# Binder variants against an Lcl C-terminal domain-containing protein

The target was an Lcl C-terminal domain-containing protein from Burkholderiales.

Target sequence: MTTNTIPAIGQTWAEQGGVYLGQRLIEGVPHHIIVAPGIEHDIESVEFANVDQAVANASEINGHSDWRAPEQEDLMLAYVIAPDLFVNKGLDSIYWSRSEHHGWPWAVDFEDGFVYGFNRDGEFRVRPFRSFIA

Starting minibinder sequence: MKLNDLFRAMIDPPTGEPQVKVSNDATEEQVEELIRIAKEESGEEDSEVEVDEKRGIITLTEEQFNVLLAAKLIK

The predicted pose of the binder on its target:
């Protein structure tokens, strides 16, 4: 008998290539959320306009090729569940989302866990995420 | 080292307030210099500038923020 047991939130889901962050609604539909499992997967020095392309240019990670740039909700979930997977001191603790509000691109500062709007020419880290329907 | 390597321009979404995130590498003197320039160049020399030392965040008026951006002292 073979089962695909969903791991506890915050634990590695090896078959899915990263750390399991639980579910969130995306366009009203529950999705499982997976984050690439460490700072070795960070794409550095990315301007906001390039966040989607930067992840698309990344190679396959842990057997999966459907990684994407996070929304701000993904980063907030990651901060709550697994903040130690991220750089969390200094200016290197700022991670781009693909989200934007009132003309300001949003990032999460993993030093304090807050969302801020940054200059779109700012060069910050991008951590790949995956999501799939629960 | 460029001074703007130490300072990042940002906006606090709930309040709309312009802010600067300060590098852990910035000295007290560099922060004081940034604030002095912001006050002088904005013409707001008598303003009080809020510094949240725990979070490394300086809250500015829009004019102070804009003069620092124009001078390329924050990015």
């Amino acid at each position: 008998m073979t089962t695909n047991t969903i791991p506890a939130i915050g634990q590695t889901w090896a078959e899915q290539g990263g750390v399991y962050l639980g579910q969130r609604l995306i366009e009203g539909v529950p999705h499982h959320i997976i984050v690439a499992p460490g700072i070795e997967h960070d794409i550095e020095s990315v301007e906001f306009a390039n966040v989607d392309q930067a992840v698309a240019n990344a190679s396959e990670i842990n057997g999966h090729s459907d990684w994407r740039a996070p929304e701000q909700e993904d980063l907030m979930l990651a901060y709550v569940i697994a903040p130690d997977l991220f750089v969390n001191k200094g200016l290197d603790s700022i991670y781009w989302s693909r989200s934007e509000h009132h003309g300001w691109p949003w990032a999460v500062d993993f030093e304090d866990g807050f969302v801020y709007g940054f200059n779109r020419d700012g060069e910050f880290r991008v951590r790949p995420f995956r999501s799939f329907i629960a | 080292m460029k001074l703007n390597d130490l300072f990042r321009a940002m906006i606090d979404p709930p309040t709309g307030e312009p802010q600067v995130k300060v590098s852990n590498d910035a000295t007290e003197e560099q922060v004081e210099e940034l604030i002095r320039i912001a006050k002088e160049e904005s013409g707001e020399e008598d303003s009080e500038v809020e510094v949240d030392e725990k979070r490394g965040i300086i809250t500015l008026t829009e004019e102070q923020f804009n003069v620092l951006l124009a001078a390329k002292l924050i990015k």

Every structure and binding outcome described here was predicted by computation, and none was measured.

## The first strand and its flanking loops

Variant 1 made three replacements in the starting binder, D5->I, A9->E and P13->F, and was predicted to be strongly deleterious. Binder D5 and A9 had only grazed the target, but P13, in the loop after the first strand, had rested against target W106, V115 and Y116. The variant could not be placed reliably on the target. A phenyl ring may have been too bulky for the site of the compact proline, although the other two replacements could also have contributed.

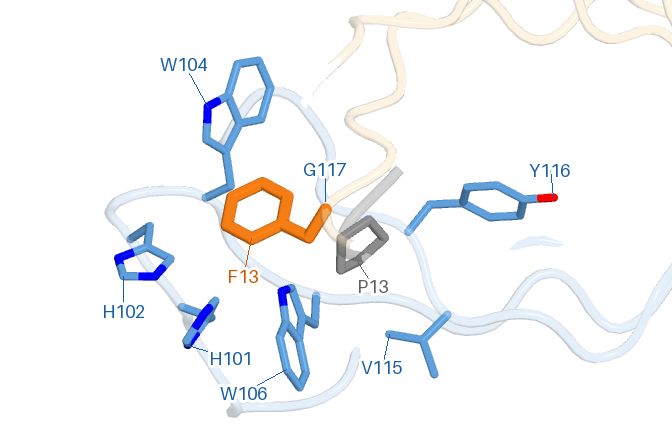
P13->F, overlaid on the earlier design's pose near target W104, W106, V115 and Y116, with the old side chain gray, the new one orange and target residues blue. Each close-up shows one of several predicted models, with close polar atoms joined by dashes; some don't hold up in repeat predictions, and the text doesn't count them.

Variant 2 combined M10->V, P13->I and N24->E, and the modelled interaction got weaker. Binder M10 had lain against the rings of target Y116 and F118, while N24 had only brushed target K89 and G90. No dependable binding arrangement emerged. Valine lacks the reach of methionine, and isoleucine lacks proline's backbone constraint, so either could have disturbed the fit to the aromatic surface.

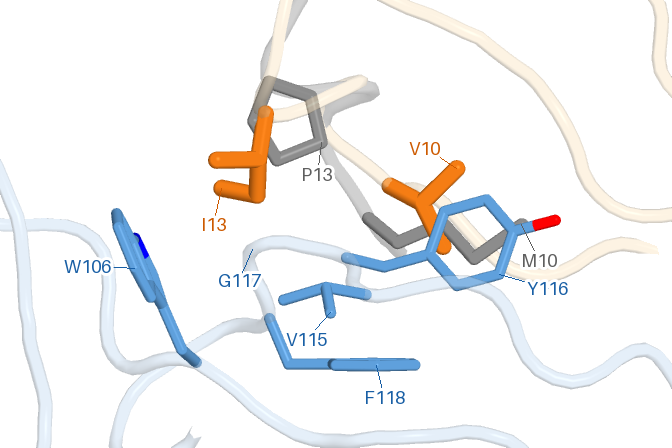
P13->I and M10->V beside target W106, V115, Y116 and F118.

Variant 3 carried only D12->N, and its predicted effect was negative. Binder D12, on the first strand, had made marginal contact with target Y116. Asparagine removed the charge while keeping nearly the same shape, yet the binder's position became uncertain. That faint contact did not explain the result.

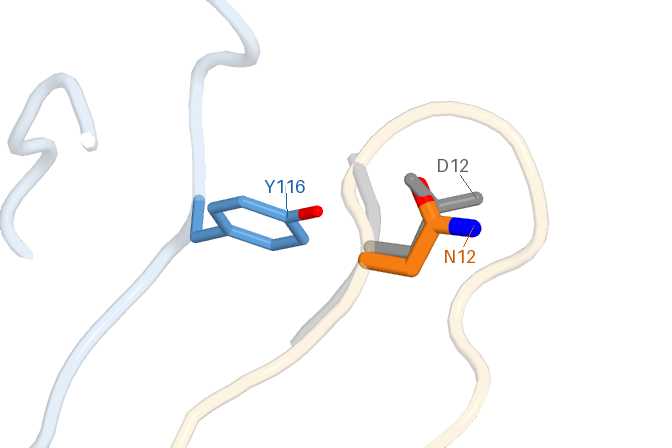
D12->N next to target Y116.

Variant 4, with L6->F and I11->L, was expected to reduce affinity. Binder position 6 skimmed target L91 with either side chain. Like isoleucine, leucine at binder position 11 leaned on target W104 and made a backbone-to-backbone hydrogen bond with target G117. The contacts therefore offered no explanation. Beta-branched isoleucine may have supported the strand better, but its loss was not separated from the change at position 6.

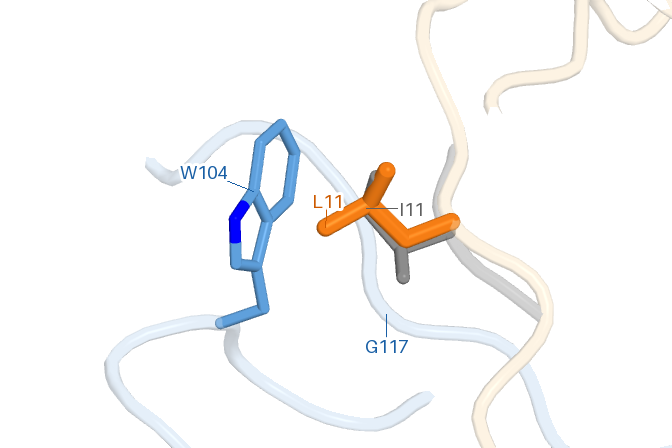
I11->L with target W104 and G117.

## The acidic patch and the surface around target L91

Variant 5 introduced R55->V in a binder loop and was predicted to be beneficial. The arginine had formed a salt bridge with target D112, lain against F114 and hydrogen-bonded to Y116. Valine gave these up and sat against target E111 and D112, while binder D12 gained packing against target Y116. Removing a long, flexible side chain may have let the neighbouring surfaces settle together, outweighing an attractive charge pair. This variant became the working design.

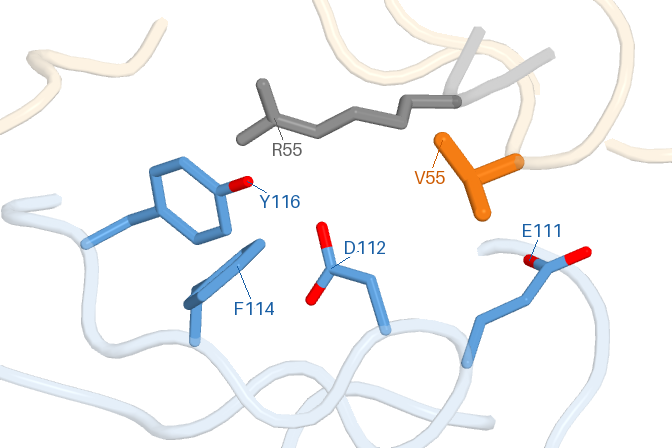
R55->V among target E111, D112, F114 and Y116.

Variant 6 paired K21->Y with S23->L, and the modelled interaction became much weaker. Binder K21, on the second strand, had formed salt bridges with target D109 and E111, and both it and binder S23 had touched target L91. The variant had no well-defined placement. Tyrosine cannot supply a positive charge to those carboxylates, a plausible cause, though the larger side chain at position 23 might also have crowded the site.

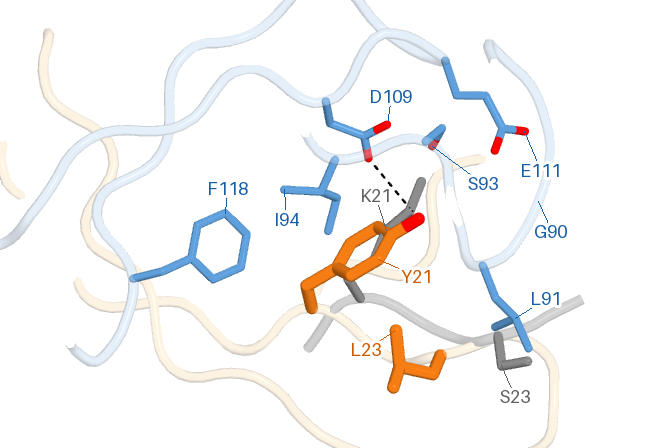
K21->Y and S23->L near target L91, I94, D109 and E111.

Variant 7 brought together D12->N, N24->D and L69->T, with a positive predicted effect. Binder N12 kept the packing against target Y116. Position 24, which by now rested on target K89, made only light contact with K89 and G90 as aspartate. Position 69, in the binder's second helix, had no persistent target contact before or after, and binder V55 lost its contact with target D112.

These changes did not account for the gain, although an aspartate near a lysine might offer some electrostatic attraction. D12->N alone had been unfavorable in the starting design, so its effect either depended on context or was outweighed here. All three replacements joined V55 in the working design.

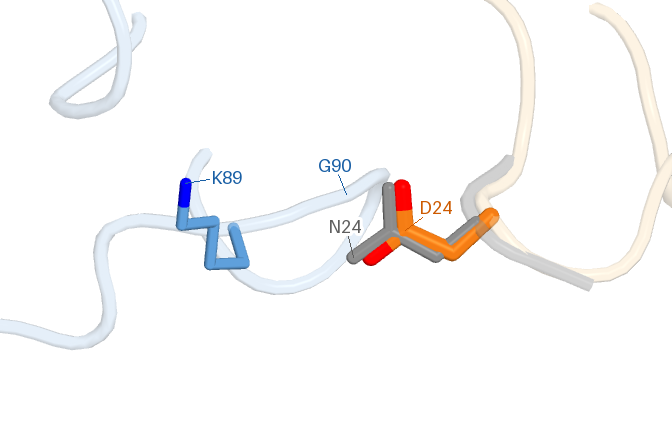
N24->D beside target K89 and G90.

Variant 8, R8->M with V22->A, was predicted to be deleterious. On the first strand, binder R8 had lain against target L91 and F124; methionine kept F124 but exchanged L91 for F118. Binder position 22 stayed at the fringe of target L91, and binder D24 came close to the like-charged target E111. That repulsion or the altered packing could have been responsible, and neither replacement was tested alone.

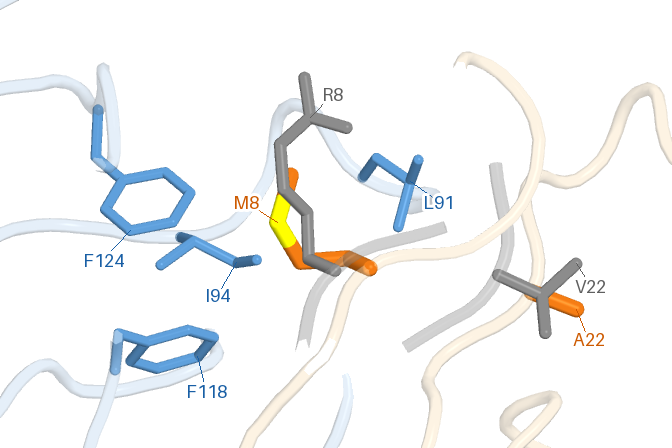
R8->M and V22->A with target L91, I94, F118 and F124.

For variant 9, which carried L6->K, V22->L and D24->L, the predicted effect was strongly negative. Binder L6 and V22 had only skirted target L91, and D24 had been similarly peripheral to target K89 and G90. Such light contacts did not explain why the variant lacked a reliable binding mode. An effect on the binder's own structure around the second strand was one possibility.

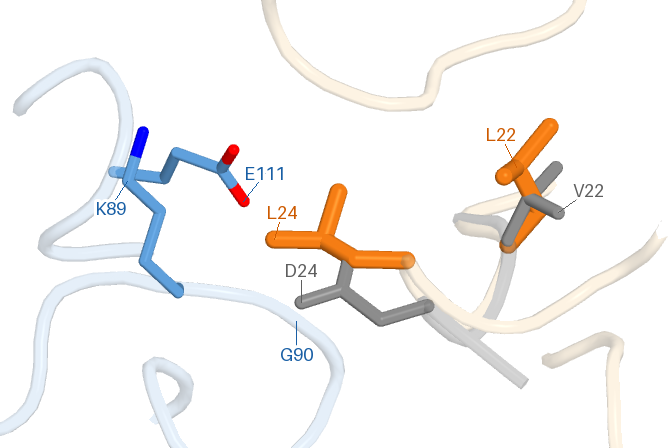
D24->L and V22->L, overlaid on the earlier design's pose near target K89, G90 and E111.

## The rim of the interface

Variant 10 contained A9->R, K54->R and V55->I and was expected to reduce affinity greatly. The new arginines remained marginal, with binder R9 near target F118 and N119 and binder R54 near target E111. Binder I55 reached both target E111 and D112. Elsewhere, binder P13 lost its packing against target W106, and binder K75 lost a backbone hydrogen bond to target N119. The added bulk may have shifted the binder enough to loosen contacts away from the replaced residues.

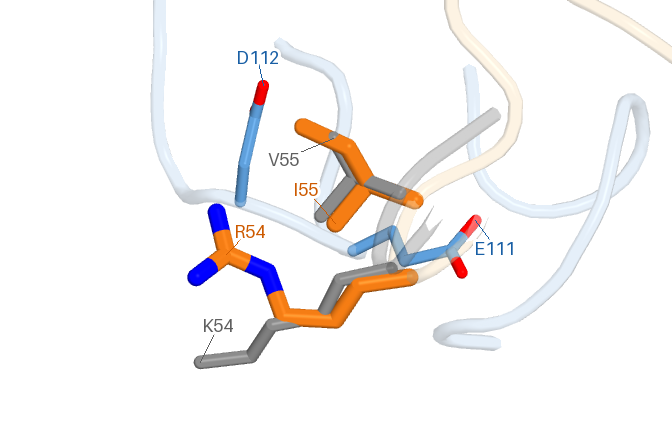
V55->I and K54->R beside target E111 and D112.

Variant 11 made the single replacement L6->V, which was predicted to be neutral. Either side chain in this binder loop only brushed target L91, consistent with a small role at the interface. Binder V55 regained contact with target D112 without evident benefit, and the working design kept L6.

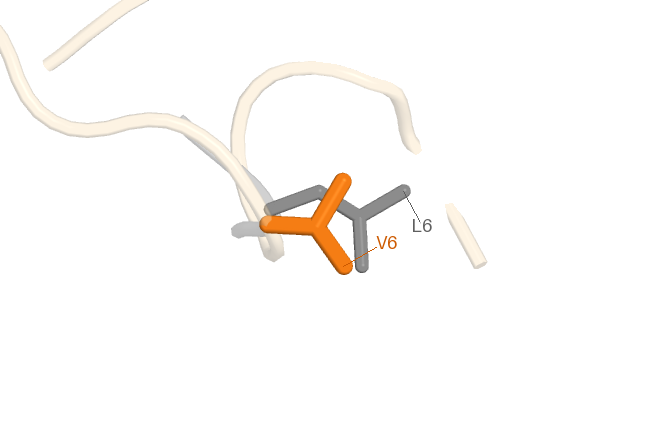
L6->V, with no target residue close enough to be drawn.

With Q19->L, variant 12 left the modelled interaction about as strong as before. Glutamine on the binder's second strand had scarcely reached target Y116, whereas leucine packed against it. A hydrophobic side chain suits an aromatic neighbour, but the extra contact brought no predicted advantage, and the replacement was not kept.

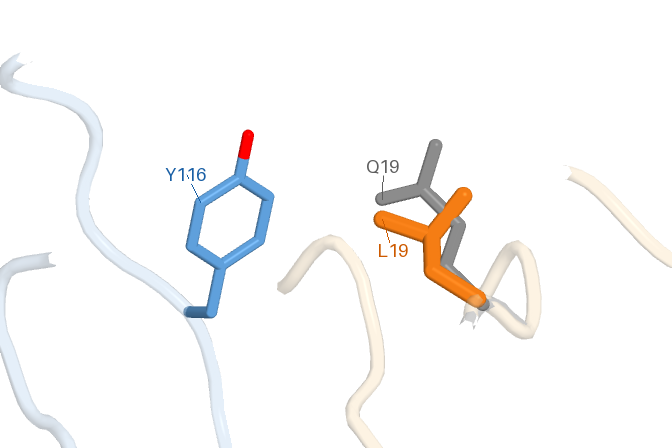
Q19->L next to target Y116.

Variant 13 tested V55->H and was expected to leave affinity essentially unchanged. Histidine touched target E111 and D112, where the working design's valine touched only E111. The site thus seemed to accept a polar ring as readily as a small hydrophobic group, suggesting that the earlier gain owed more to removing arginine than to anything unique about valine. Binder V55 stayed.

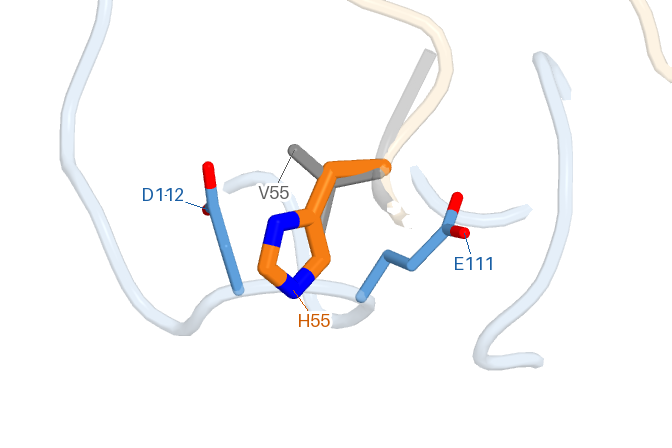
V55->H with target E111 and D112.

## The aromatic surface and its charged neighbours

Variant 14 joined P13->I to K21->T and was predicted to be strongly deleterious. Binder P13 had fitted against target W106, V115 and Y116. Binder K21 had run along target L91, I94 and D109 while forming salt bridges with D109 and E111. Threonine has neither the length nor the charge for that double role, and the variant could not be positioned with confidence. With both sites altered, their shares of the loss remained unknown.

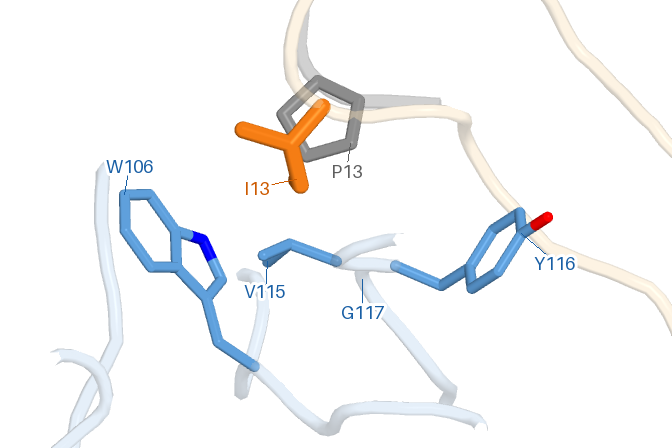
P13->I near target W106, V115, Y116 and G117.

In variant 15, M10->V, N12->L and D24->I made the modelled interaction far weaker. Binder M10 had covered target Y116 and F118, with N12 also against Y116 and D24 loosely beside target K89 and G90. No trustworthy complex was obtained. All three new side chains were hydrophobic, but that probably could not substitute for a matching shape, such as methionine's reach to both rings.

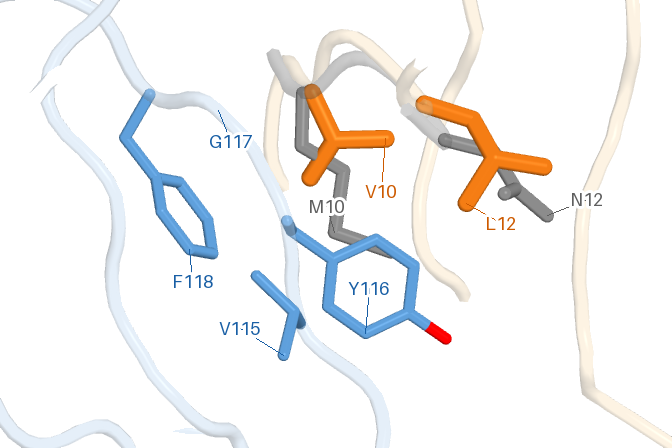
M10->V and N12->L beside target V115, Y116, G117 and F118.

Variant 16 used M10->F and V55->S, and the predicted effect was large and negative. The binder's placement became uncertain, so the fate of the M10 contacts with target Y116 and F118, and of the V55 contact with target E111, could not be read. A rigid ring may have fitted the aromatic surface less well than flexible methionine, although serine could also have offered too little packing.

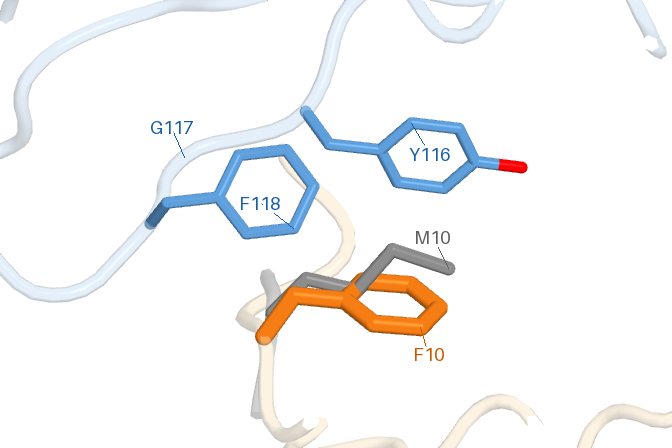
M10->F with target Y116, G117 and F118.

Variant 17, comprising K21->N, S23->V and D24->W, was expected to reduce affinity sharply. Asparagine removed the charge that binder K21 had presented to target D109 and E111. The other replacements added bulk to the binder loop facing target K89, G90 and L91, and no convincing bound arrangement remained. Loss of the salt bridges would fit all three variants that replaced K21, though each carried other changes.

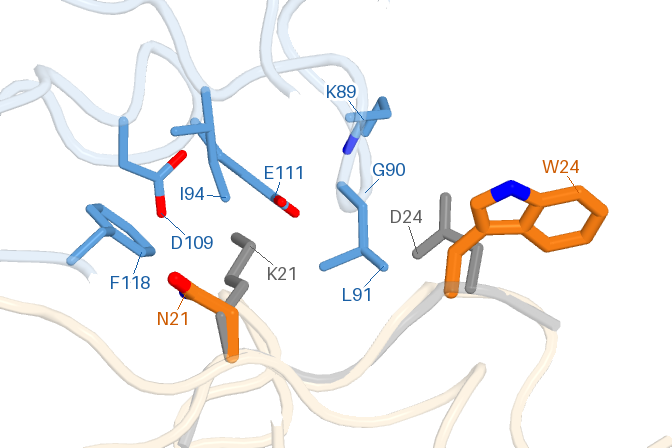
K21->N and D24->W, overlaid on the earlier design's pose near target K89, L91, D109 and E111.

Variant 18 combined M10->V, V55->R and K75->Q and was predicted to be highly deleterious. It shortened the side chain facing target Y116 and F118, restored arginine near target E111, and changed the binder's terminal residue, which had hydrogen-bonded to target N119. Its modelled position was unreliable. Since that bond involved backbone, the first two replacements were likelier causes, in keeping with earlier variants at those positions.

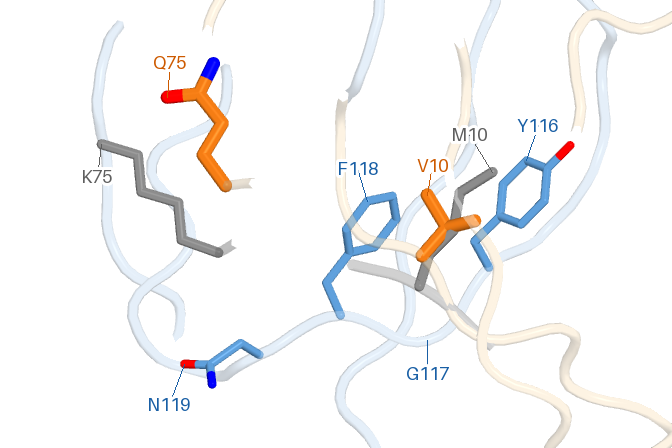
M10->V and K75->Q near target Y116, F118 and N119.

## The connection between the first two strands

Variant 19 replaced two binder prolines, P14->E and P18->Y, and was expected to enhance affinity. Neither position 14 in the loop nor position 18 on the second strand made lasting contact with the target, before or after. Binder V55 gained packing against target D112, but this had also occurred in a neutral variant and did not explain the result. Proline restricts the backbone and lacks an amide hydrogen, so removing one or both may have helped the strands adopt a suitable geometry. Both replacements entered the working design.

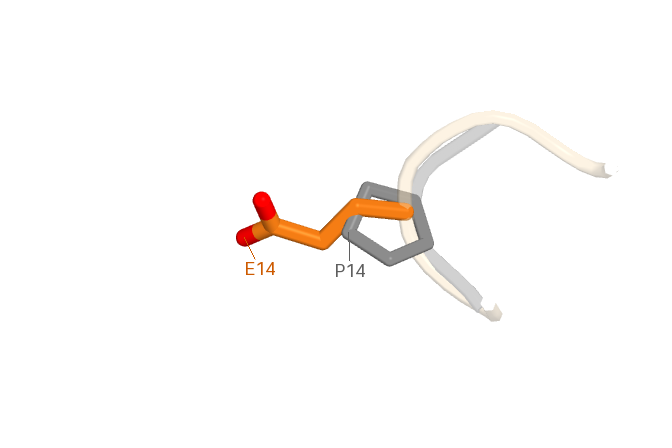
P14->E, with no target residue near enough to be shown.

## The interface as a whole

Variant 19 was the best design overall, carrying D12->N, P14->E, P18->Y, N24->D, R55->V and L69->T. Its modelled interaction was much stronger than that of the starting design, and its interface was predicted with confidence.

Final sequence: MKLNDLFRAMINPETGEYQVKVSDDATEEQVEELIRIAKEESGEEDSEVEVDEKVGIITLTEEQFNVLTAAKLIK

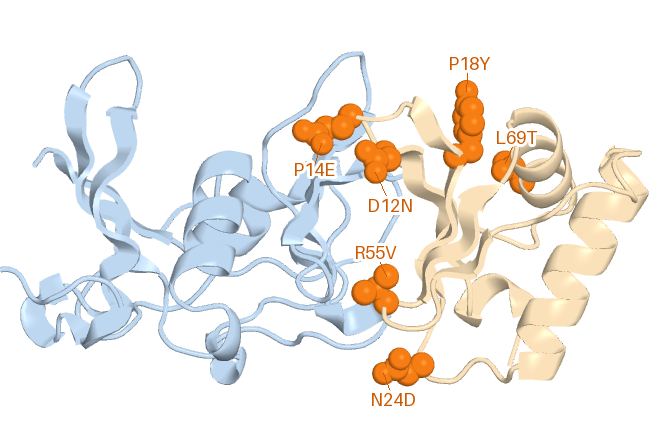
The final complex, with the target pale blue, the binder pale orange and side chains that differ from the start as orange spheres.

The predictions favored a binder whose first strand hydrogen-bonded to the backbone of target G117 and covered the surrounding aromatic residues. This meant a long R8 against target L91, F118 and F124, a flexible, hydrophobic M10 across Y116 and F118, and a beta-branched I11 on W104. Binder N12 added contact with target Y116, and the compact P13 met target W106, V115 and Y116. On the second strand, the favored K21 offered a hydrocarbon stem to target L91 and I94 and a positive tip to D109 and E111. These preferences were inferred mostly from combined replacements.

At the edges, the predictions favored small polar residues at binder positions 23 and 24, beside target L91 and K89, and valine or histidine over arginine at position 55, with binder K75 keeping its backbone hydrogen bond to target N119. Binder positions 6 and 19 tolerated valine and leucine, respectively. The predictions disfavored every variant that replaced M10, P13 or K21, as well as those that put a large hydrophobic residue at position 24 or a charged one at position 9. They favored keeping the central contacts intact while adjusting the residues around them.